Client: The target is a dinitrogenase iron-molybdenum cofactor biosynthesis domain-containing protein from Clostridia: MKIAISSLDCGLDSKIDPRFGRAKFIVCYDSNTTDIECIDNSKNYNAVQGAGIKTAELVVQKNCDIVISGYLGPKAFNALNNANVKCYQKDSGTIAEAISEYEAGALSESTQANAKGHW

The starting nanobody, numbered sequentially along its chain, is: EVQLVESGGGQVETGGSLRLSCQASGSIEGFKNAAWFRQRPGKEREFVATIFAGGSYTTYGSSVKGRFTISRDNAKSTVYLQMNSLKPEDTAVYYCYALLGGSSSWGQGTQVTVSS

Co-folded model of the target and the binder:
């Protein structure tokens, strides 16, 4: 399974960026191989509009099964949901911490958009 | 069926050290990721440390970084937590968690009590 996490930097010790569409990086972790891929999201980070849905498209293109982030706008959430990508809520800590908490069942699944603040 | 059994808990004075062990029993094909969580009195279970499948990458919760060390011995199917410079705030039930060939398991917990 592939886990996508909105991140401030590349690597497992990087901090989560709680803003899904405005994260500078998306870290993709493959739980089967333990491989990590860091995707530059800087075009969407700097976008005037549409950052959330474009970031969601990137995650879908990478065949990620889930997203971990703090805040998802309605368009990003709907795009991910329509692609069968489940969303889990975490707004702080490291990438490695988020992976561990997801694997342990300690994260809450988002069942609707979290529209607070950043679209 | 795999069971995880924690051991090594107990009472220790502030500044002391303890080493927790988490041993898997039953038929397993090997550990993937393993982690320690803890539940302090009146608090929700919180992340302490994890060690990834390769064994060389580890990470820690901010409150324990620099004091705790997670490690593993794959030949013994065991994960360890070395706890140094213990504080009263570290008093908790410590739980081991592991991914085992596509399924997951929790231990029953071991009590750590740090006195002033």
């Amino acid at each position: 399974m592939k886990i996508a996490i909105s991140s401030l930097d590349c690597g497992l010790d990087s901090k989560i960026d709680p803003r899904f569409g405005r994260a500078k990086f998306i870290v993709c972790y493959d739980s089967n191989t333990t491989d990590i891929e860091c995707i530059d999201n800087s075009k969407n980070y700097n976008a005037v509009q549409g950052a959330g849905i474009k970031t969601a498209e990137l995650v879908v293109q990478k065949n990620c099964d889930i997203v971990i982030s703090g805040y998802l706008g309605p368009k990003a959430f709907n795009a991910l949901n329509n692609a069968n990508v489940k969303c889990y809520q975490k707004d702080s800590g490291t990438i490695a911490e988020a992976i561990s908490e997801y694997e342990a069942g300690a994260l809450s699944e988002s069942t609707q958009a979290n529209a607070k603040g950043h679209w | 069926e795999v069971q995880l059994v924690e051991s090594g808990g107990g009472q220790v004075e502030t500044g002391g050290s303890l080493r927790l062990s988490c041993q898997a029993s039953g038929s397993i094909e090997g550990f993937k990721n393993a982690a320690w969580f803890r539940q302090r009195p009146g608090k929700e279970r919180e992340f302490v440390a994890t060690i990834f499948a390769g064994g060389s990458y580890t990470t820690y919760g901010s409150s324990v970084k620099g004091r705790f060390t997670i490690s593993r011995d794959n030949a013994k199917s065991t994960v360890y937590l070395q706890m140094n410079s213990l504080k009263p705030e570290d008093t908790a039930v410590y739980y081991c968690y592991a991914l085992l060939g596509g399924s997951s398991s929790w231990g029953q917990g071991t009590q750590v009590t740090v006195s002033s």

Consultant: All structures and outcomes here are computed, and none has been checked by experiment.

Client: What do K32→W, N33→F, T50→E and Y57→M do to the nanobody?

Consultant: In CDR1, K32 grazes target S31 and N32, while N33 hydrogen-bonds to target Y29 and E103. In CDR2, T50 bonds to target S100, and Y57 lies against target L12 and D13, bonding to their backbone. The combination is expected to hurt. No reliable binding pose emerges, and no single mutation can be blamed.

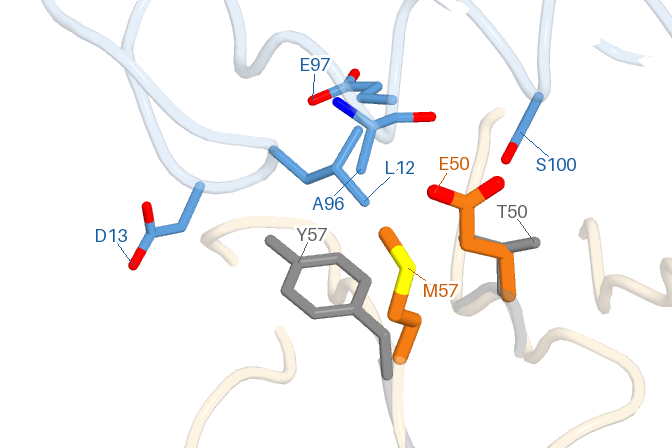
Binder Y57→M and T50→E near target L12, D13 and S100, with old side chains in gray, new ones in orange and target residues in blue. Here and below, any dashes link polar atoms that lie close in one sampled model; the description keeps to bonds found in a majority of the models.

Client: How about K32→R, N33→Y, Y57→A and L99→I?

Consultant: The new site is L99 in CDR3, which rests on target E103. These are expected to hurt too, leaving the pose uncertain. Alanine lacks the ring and hydroxyl of Y57, which may contribute.

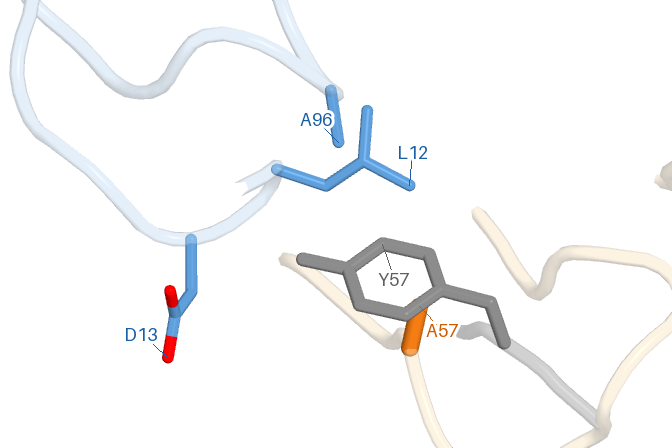
Binder Y57→A beside target L12, D13 and A96.

Client: And N33→Y, F52→L, Y57→D and L99→S?

Consultant: F52 in CDR2 sits against a largely hydrophobic patch of target L12, Y29, A96 and I99. This design is expected to hurt binding, and it has no dependable pose. An aspartate near target D13 could be repelled, though that is only one possibility.

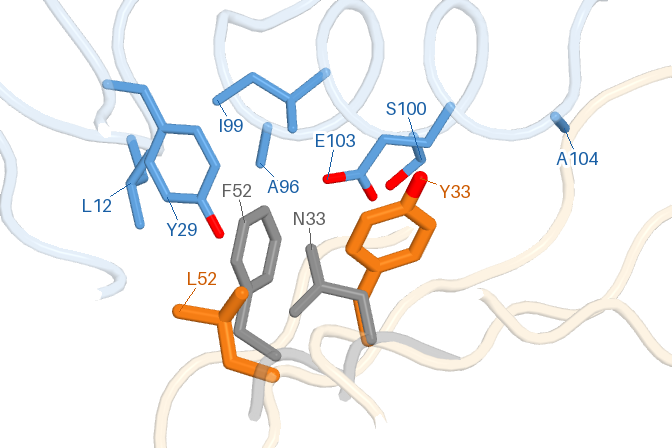
Binder N33→Y and F52→L near target L12, Y29, I99 and E103.

Client: What about K32→R, Y57→A, Y97→R and L99→V?

Consultant: Y97 in CDR3 leans on target E103 and A104 and bonds to the E103 backbone. I expect the set to hurt. The model cannot place the nanobody with confidence, perhaps because two anchoring tyrosines go at once.

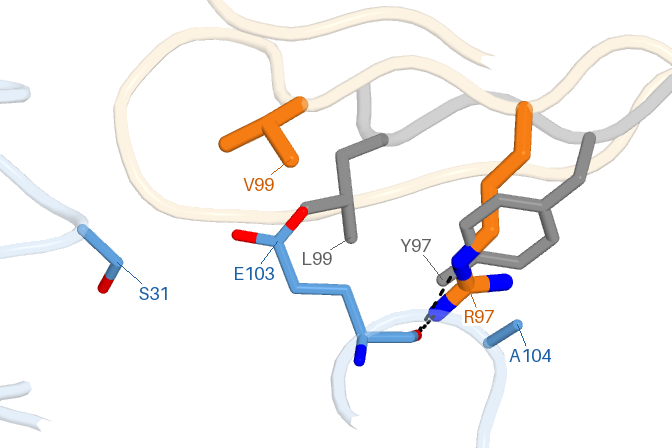
Binder Y97→R and L99→V near target E103 and A104.

Client: Suppose the only mutation is N33→F.

Consultant: That replaces the amide bonded to target Y29 and E103 with a nonpolar ring. It is expected to hurt. The pose becomes unreliable, suggesting that the starting design needs those hydrogen bonds or cannot accommodate the ring.

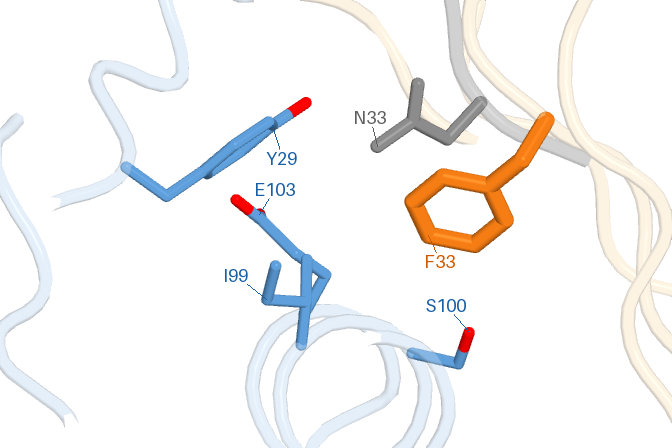
Binder N33→F among target Y29, I99, S100 and E103.

Client: What happens with K32→Y, N33→R, T59→K and Y97→I?

Consultant: T59 in CDR2 touches target A96, and N33 and Y97 both engage target E103. Together the mutations are expected to hurt. The new positive charges might seem suited to this acidic helix, yet no convincing complex forms.

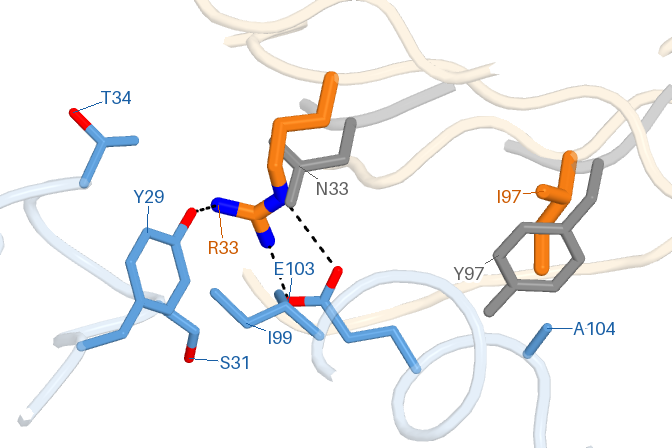
Binder N33→R and Y97→I near target Y29, E103 and A104.

Client: And K32→L alone?

Consultant: The lysine only brushes target S31 and N32. Replacing it is expected to hurt, with no trustworthy pose left. Such faint contacts do not explain the result.

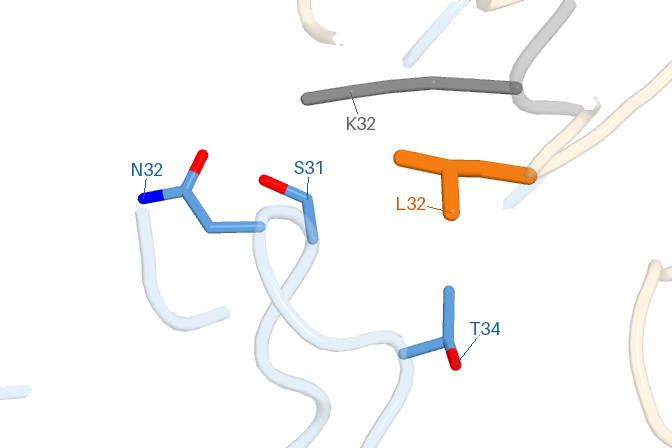
Binder K32→L beside target S31, N32 and T34.

Client: How do N33→K, T50→N, Y57→W and T59→I fare?

Consultant: The first three original residues all hydrogen-bond to the target, and T59 meets its A96. This group is expected to hurt. Docking is uncertain, possibly because so many polar contacts are disturbed together.

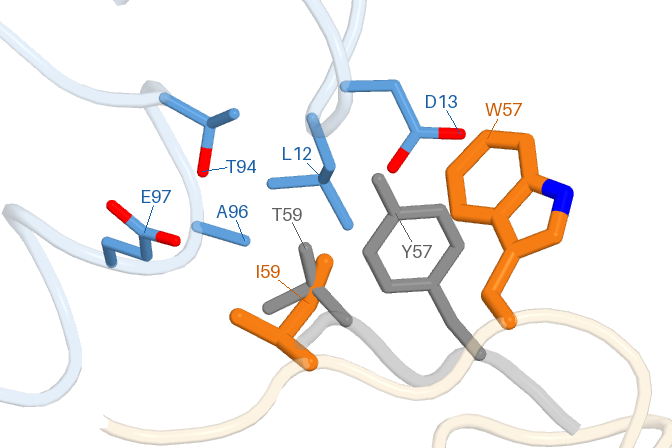
Binder Y57→W and T59→I near target L12, D13 and A96.

Client: What of N33→Q, F52→H, Y97→G and L99→I?

Consultant: F52 covers the target's hydrophobic patch, and the other three converge on its E103. Changing them is expected to hurt, and the pose is again unsettled. A more polar ring at 52 and the loss of the side chain at 97 are plausible causes.

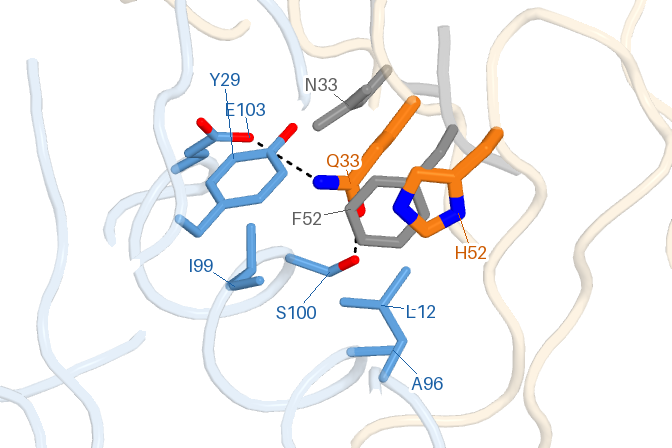
Binder F52→H and N33→Q near target L12, Y29, I99 and E103.

Client: Then T50→D, F52→Y, A53→V and Y97→M?

Consultant: A53 in CDR2 scarcely reaches target T34, while T50, F52 and Y97 all contact the target's helix. Here the mutations are expected to hurt. Without a firm pose, I can only suggest that an aspartate suits that acidic surface poorly.

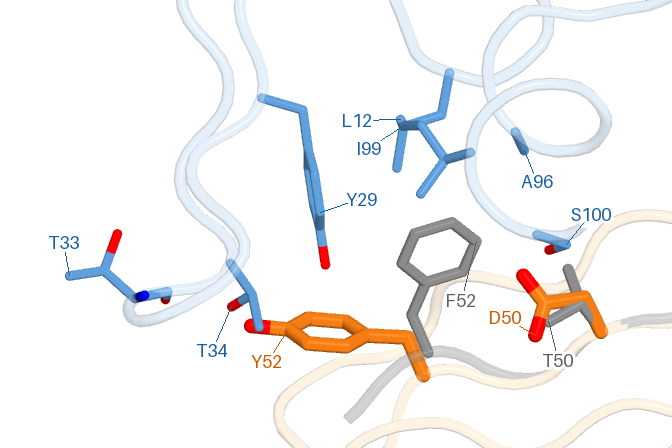
Binder F52→Y and T50→D near target L12, Y29, A96 and S100.

Client: What about K32→R, F52→L, G54→I and G55→E?

Consultant: K32 is marginal, F52 lies on the hydrophobic patch, and neither CDR2 glycine holds a steady contact. This set is expected to help, and it becomes the best design so far.

L52 keeps target L12 and A96 but leaves Y29 and I99, while I54 reaches target L12 and I36. R32 grazes target N32 and T34, and E55 makes no lasting contact. Elsewhere, F47 loses target S100, L99 loses target E103, and Y57 loses its bond to the target's L12 backbone. The new hydrophobic packing may outweigh those losses, but the credit belongs to all four mutations together.

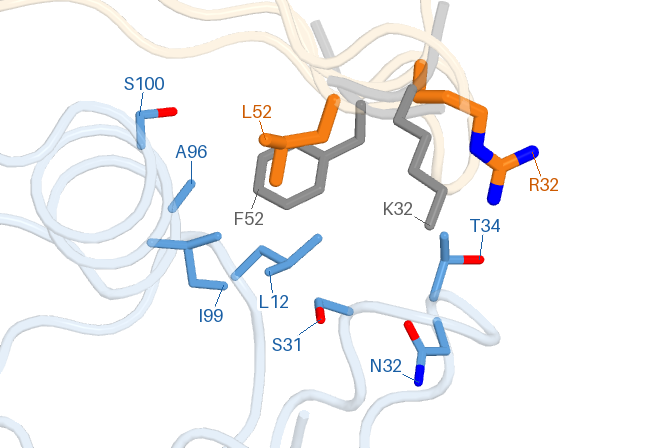
Binder F52→L and K32→R near target L12, N32, T34 and A96.

Client: With those four carried forward, what does N33→F do?

Consultant: N33 still bonds to target Y29 and E103. Here the mutation is expected to help greatly, giving a new best design so far.

The pose shifts, and F33 settles against target L12, A96, I99 and S100. R32 gains a hydrogen bond to the target's T34 backbone, framework F37 picks up target S100, and L52 trades target A96 for D13. T50 lets go of target S100. The same mutation is expected to hurt in the starting design, so context matters. Perhaps shrinking residue 52 frees the patch for a ring from position 33, although the other three mutations could also play a part.

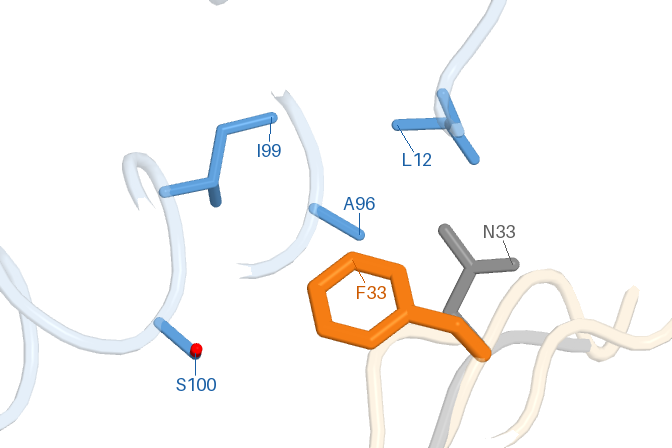
Binder N33→F among target L12, A96, I99 and S100.

Client: Keeping F33, what about L99→I?

Consultant: In this pose, binder L99 rests on target Y29 and T34. The swap is expected to hurt badly, and confidence in the pose disappears. Isoleucine is just as large but branches nearer the backbone, so shape probably matters here.

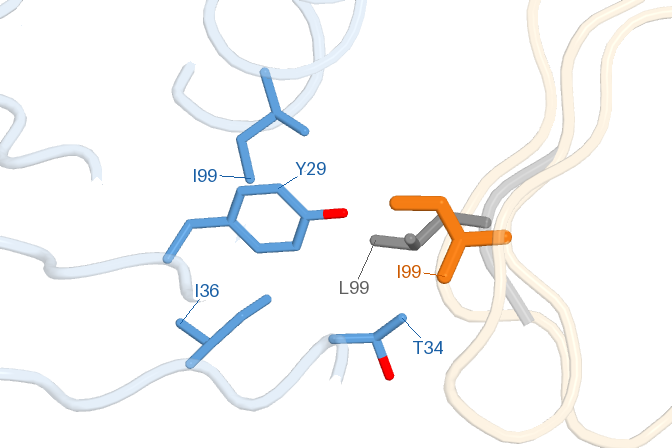
Binder L99→I near target Y29, T34 and I36.

Client: And L100→N on the best design so far?

Consultant: This CDR3 leucine hardly touches target T34. The mutation is expected to hurt a great deal, leaving no credible pose. Its contacts do not account for that, though the leucine might support the loop's shape.

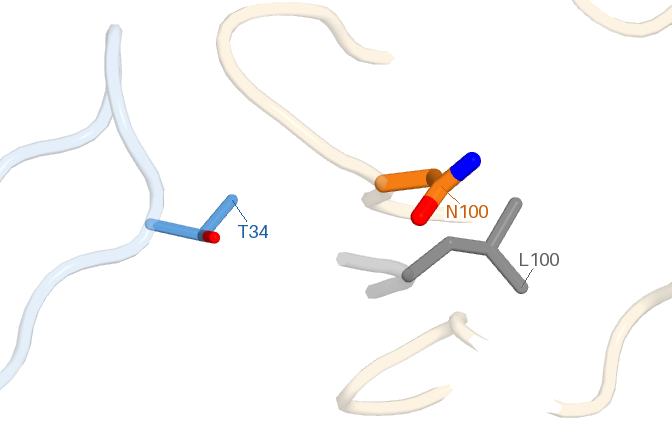
Binder L100→N beside target T34.

Client: What does F33→W do?

Consultant: F33 nestles among target L12, A96, I99 and S100. Tryptophan is expected to hurt severely. No well-defined complex results, likely because the double ring is too bulky for that space.

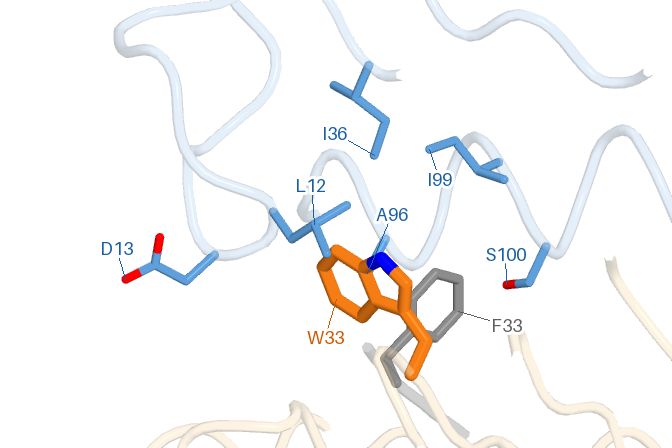
Binder F33→W among target L12, A96, I99 and S100.

Client: How about F33→T, A53→R, Y57→P and S103→D?

Consultant: F33 fills the patch, A53 has no stable contact, Y57 rests on target D13, and S103 in CDR3 skims target T34. Compared with the best design so far, these are expected to hurt substantially.

The pose moves. Binder T33 touches target S100 and bonds to E103, P57 only grazes target D13, and neither R53 nor D103 holds a contact. T50 regains its bond to target S100 and touches A96, while R32 switches from the target's T34 backbone to that of S31. F37 loses target S100, and L52 loses target D13. The polar contacts probably cannot replace the buried ring, though the other mutations may add to the loss.

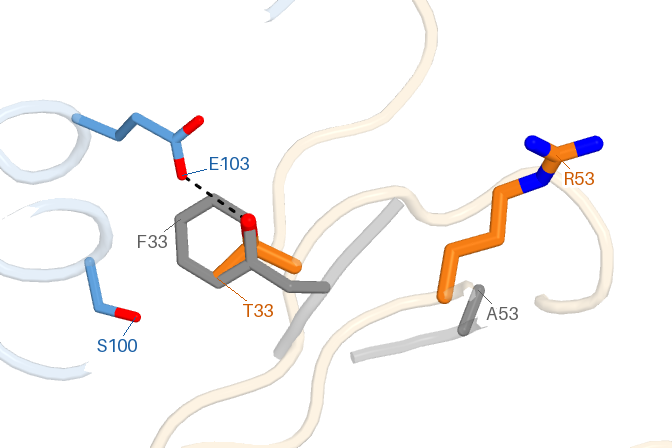
Binder F33→T and A53→R, shown with target S100 and E103.

Client: And R32→Y?

Consultant: R32 hydrogen-bonds to the backbone of target T34. This mutation is expected to hurt considerably. Y32 lies against target L12, T34 and I36, but the bond is gone. Since leucine is also unfavorable in the starting design, this position seems to prefer a long, positively charged side chain to extra packing.

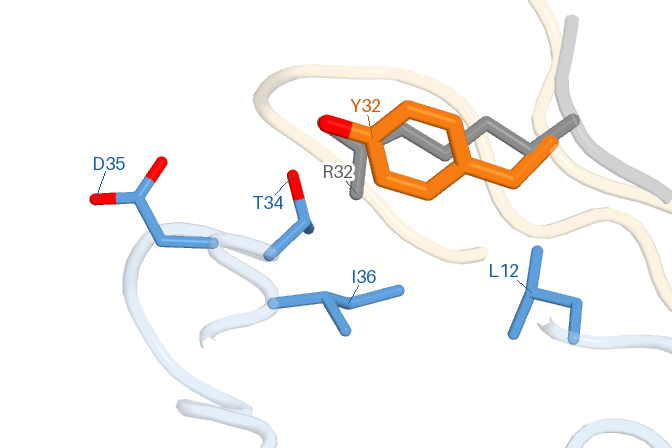
Binder R32→Y near target L12, T34, D35 and I36.

Client: Which design is best overall?

Consultant: The one carrying K32→R, N33→F, F52→L, G54→I and G55→E. It has a confident modelled interface and is predicted to bind far better than the start: EVQLVESGGGQVETGGSLRLSCQASGSIEGFRFAAWFRQRPGKEREFVATILAIESYTTYGSSVKGRFTISRDNAKSTVYLQMNSLKPEDTAVYYCYALLGGSSSWGQGTQVTVSS

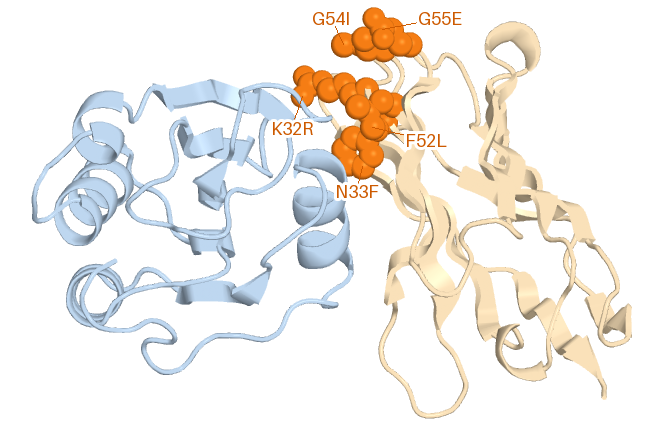
The whole final complex, with the target pale blue, the binder pale orange and side chains that differ from the start as orange spheres.

Client: So what does this target want from a binder?

Consultant: The predictions favor phenylalanine at binder position 33, set against target L12, A96, I99 and S100, in a design that also has R32, L52, I54 and E55. L52 covers target L12 and D13, with Y57 also on D13. Around target T34, they favor hydrogen bonds from the binder's R32 and G102 backbone, plus its L99 resting on target T34 and Y29.

The target's helix from E97 to A104 is covered mostly by aromatic residues, the binder's F37, F47, Y97 and W106. R45 adds packing on target A104, and T59 bonds to target E97, although none of these is varied alone.

The predictions argue against tryptophan at binder position 33, tyrosine or leucine at 32, isoleucine at 99 and asparagine at 100. Avoid treating a residue with few contacts as free to change, or assuming that a mutation behaves the same once its neighbors differ.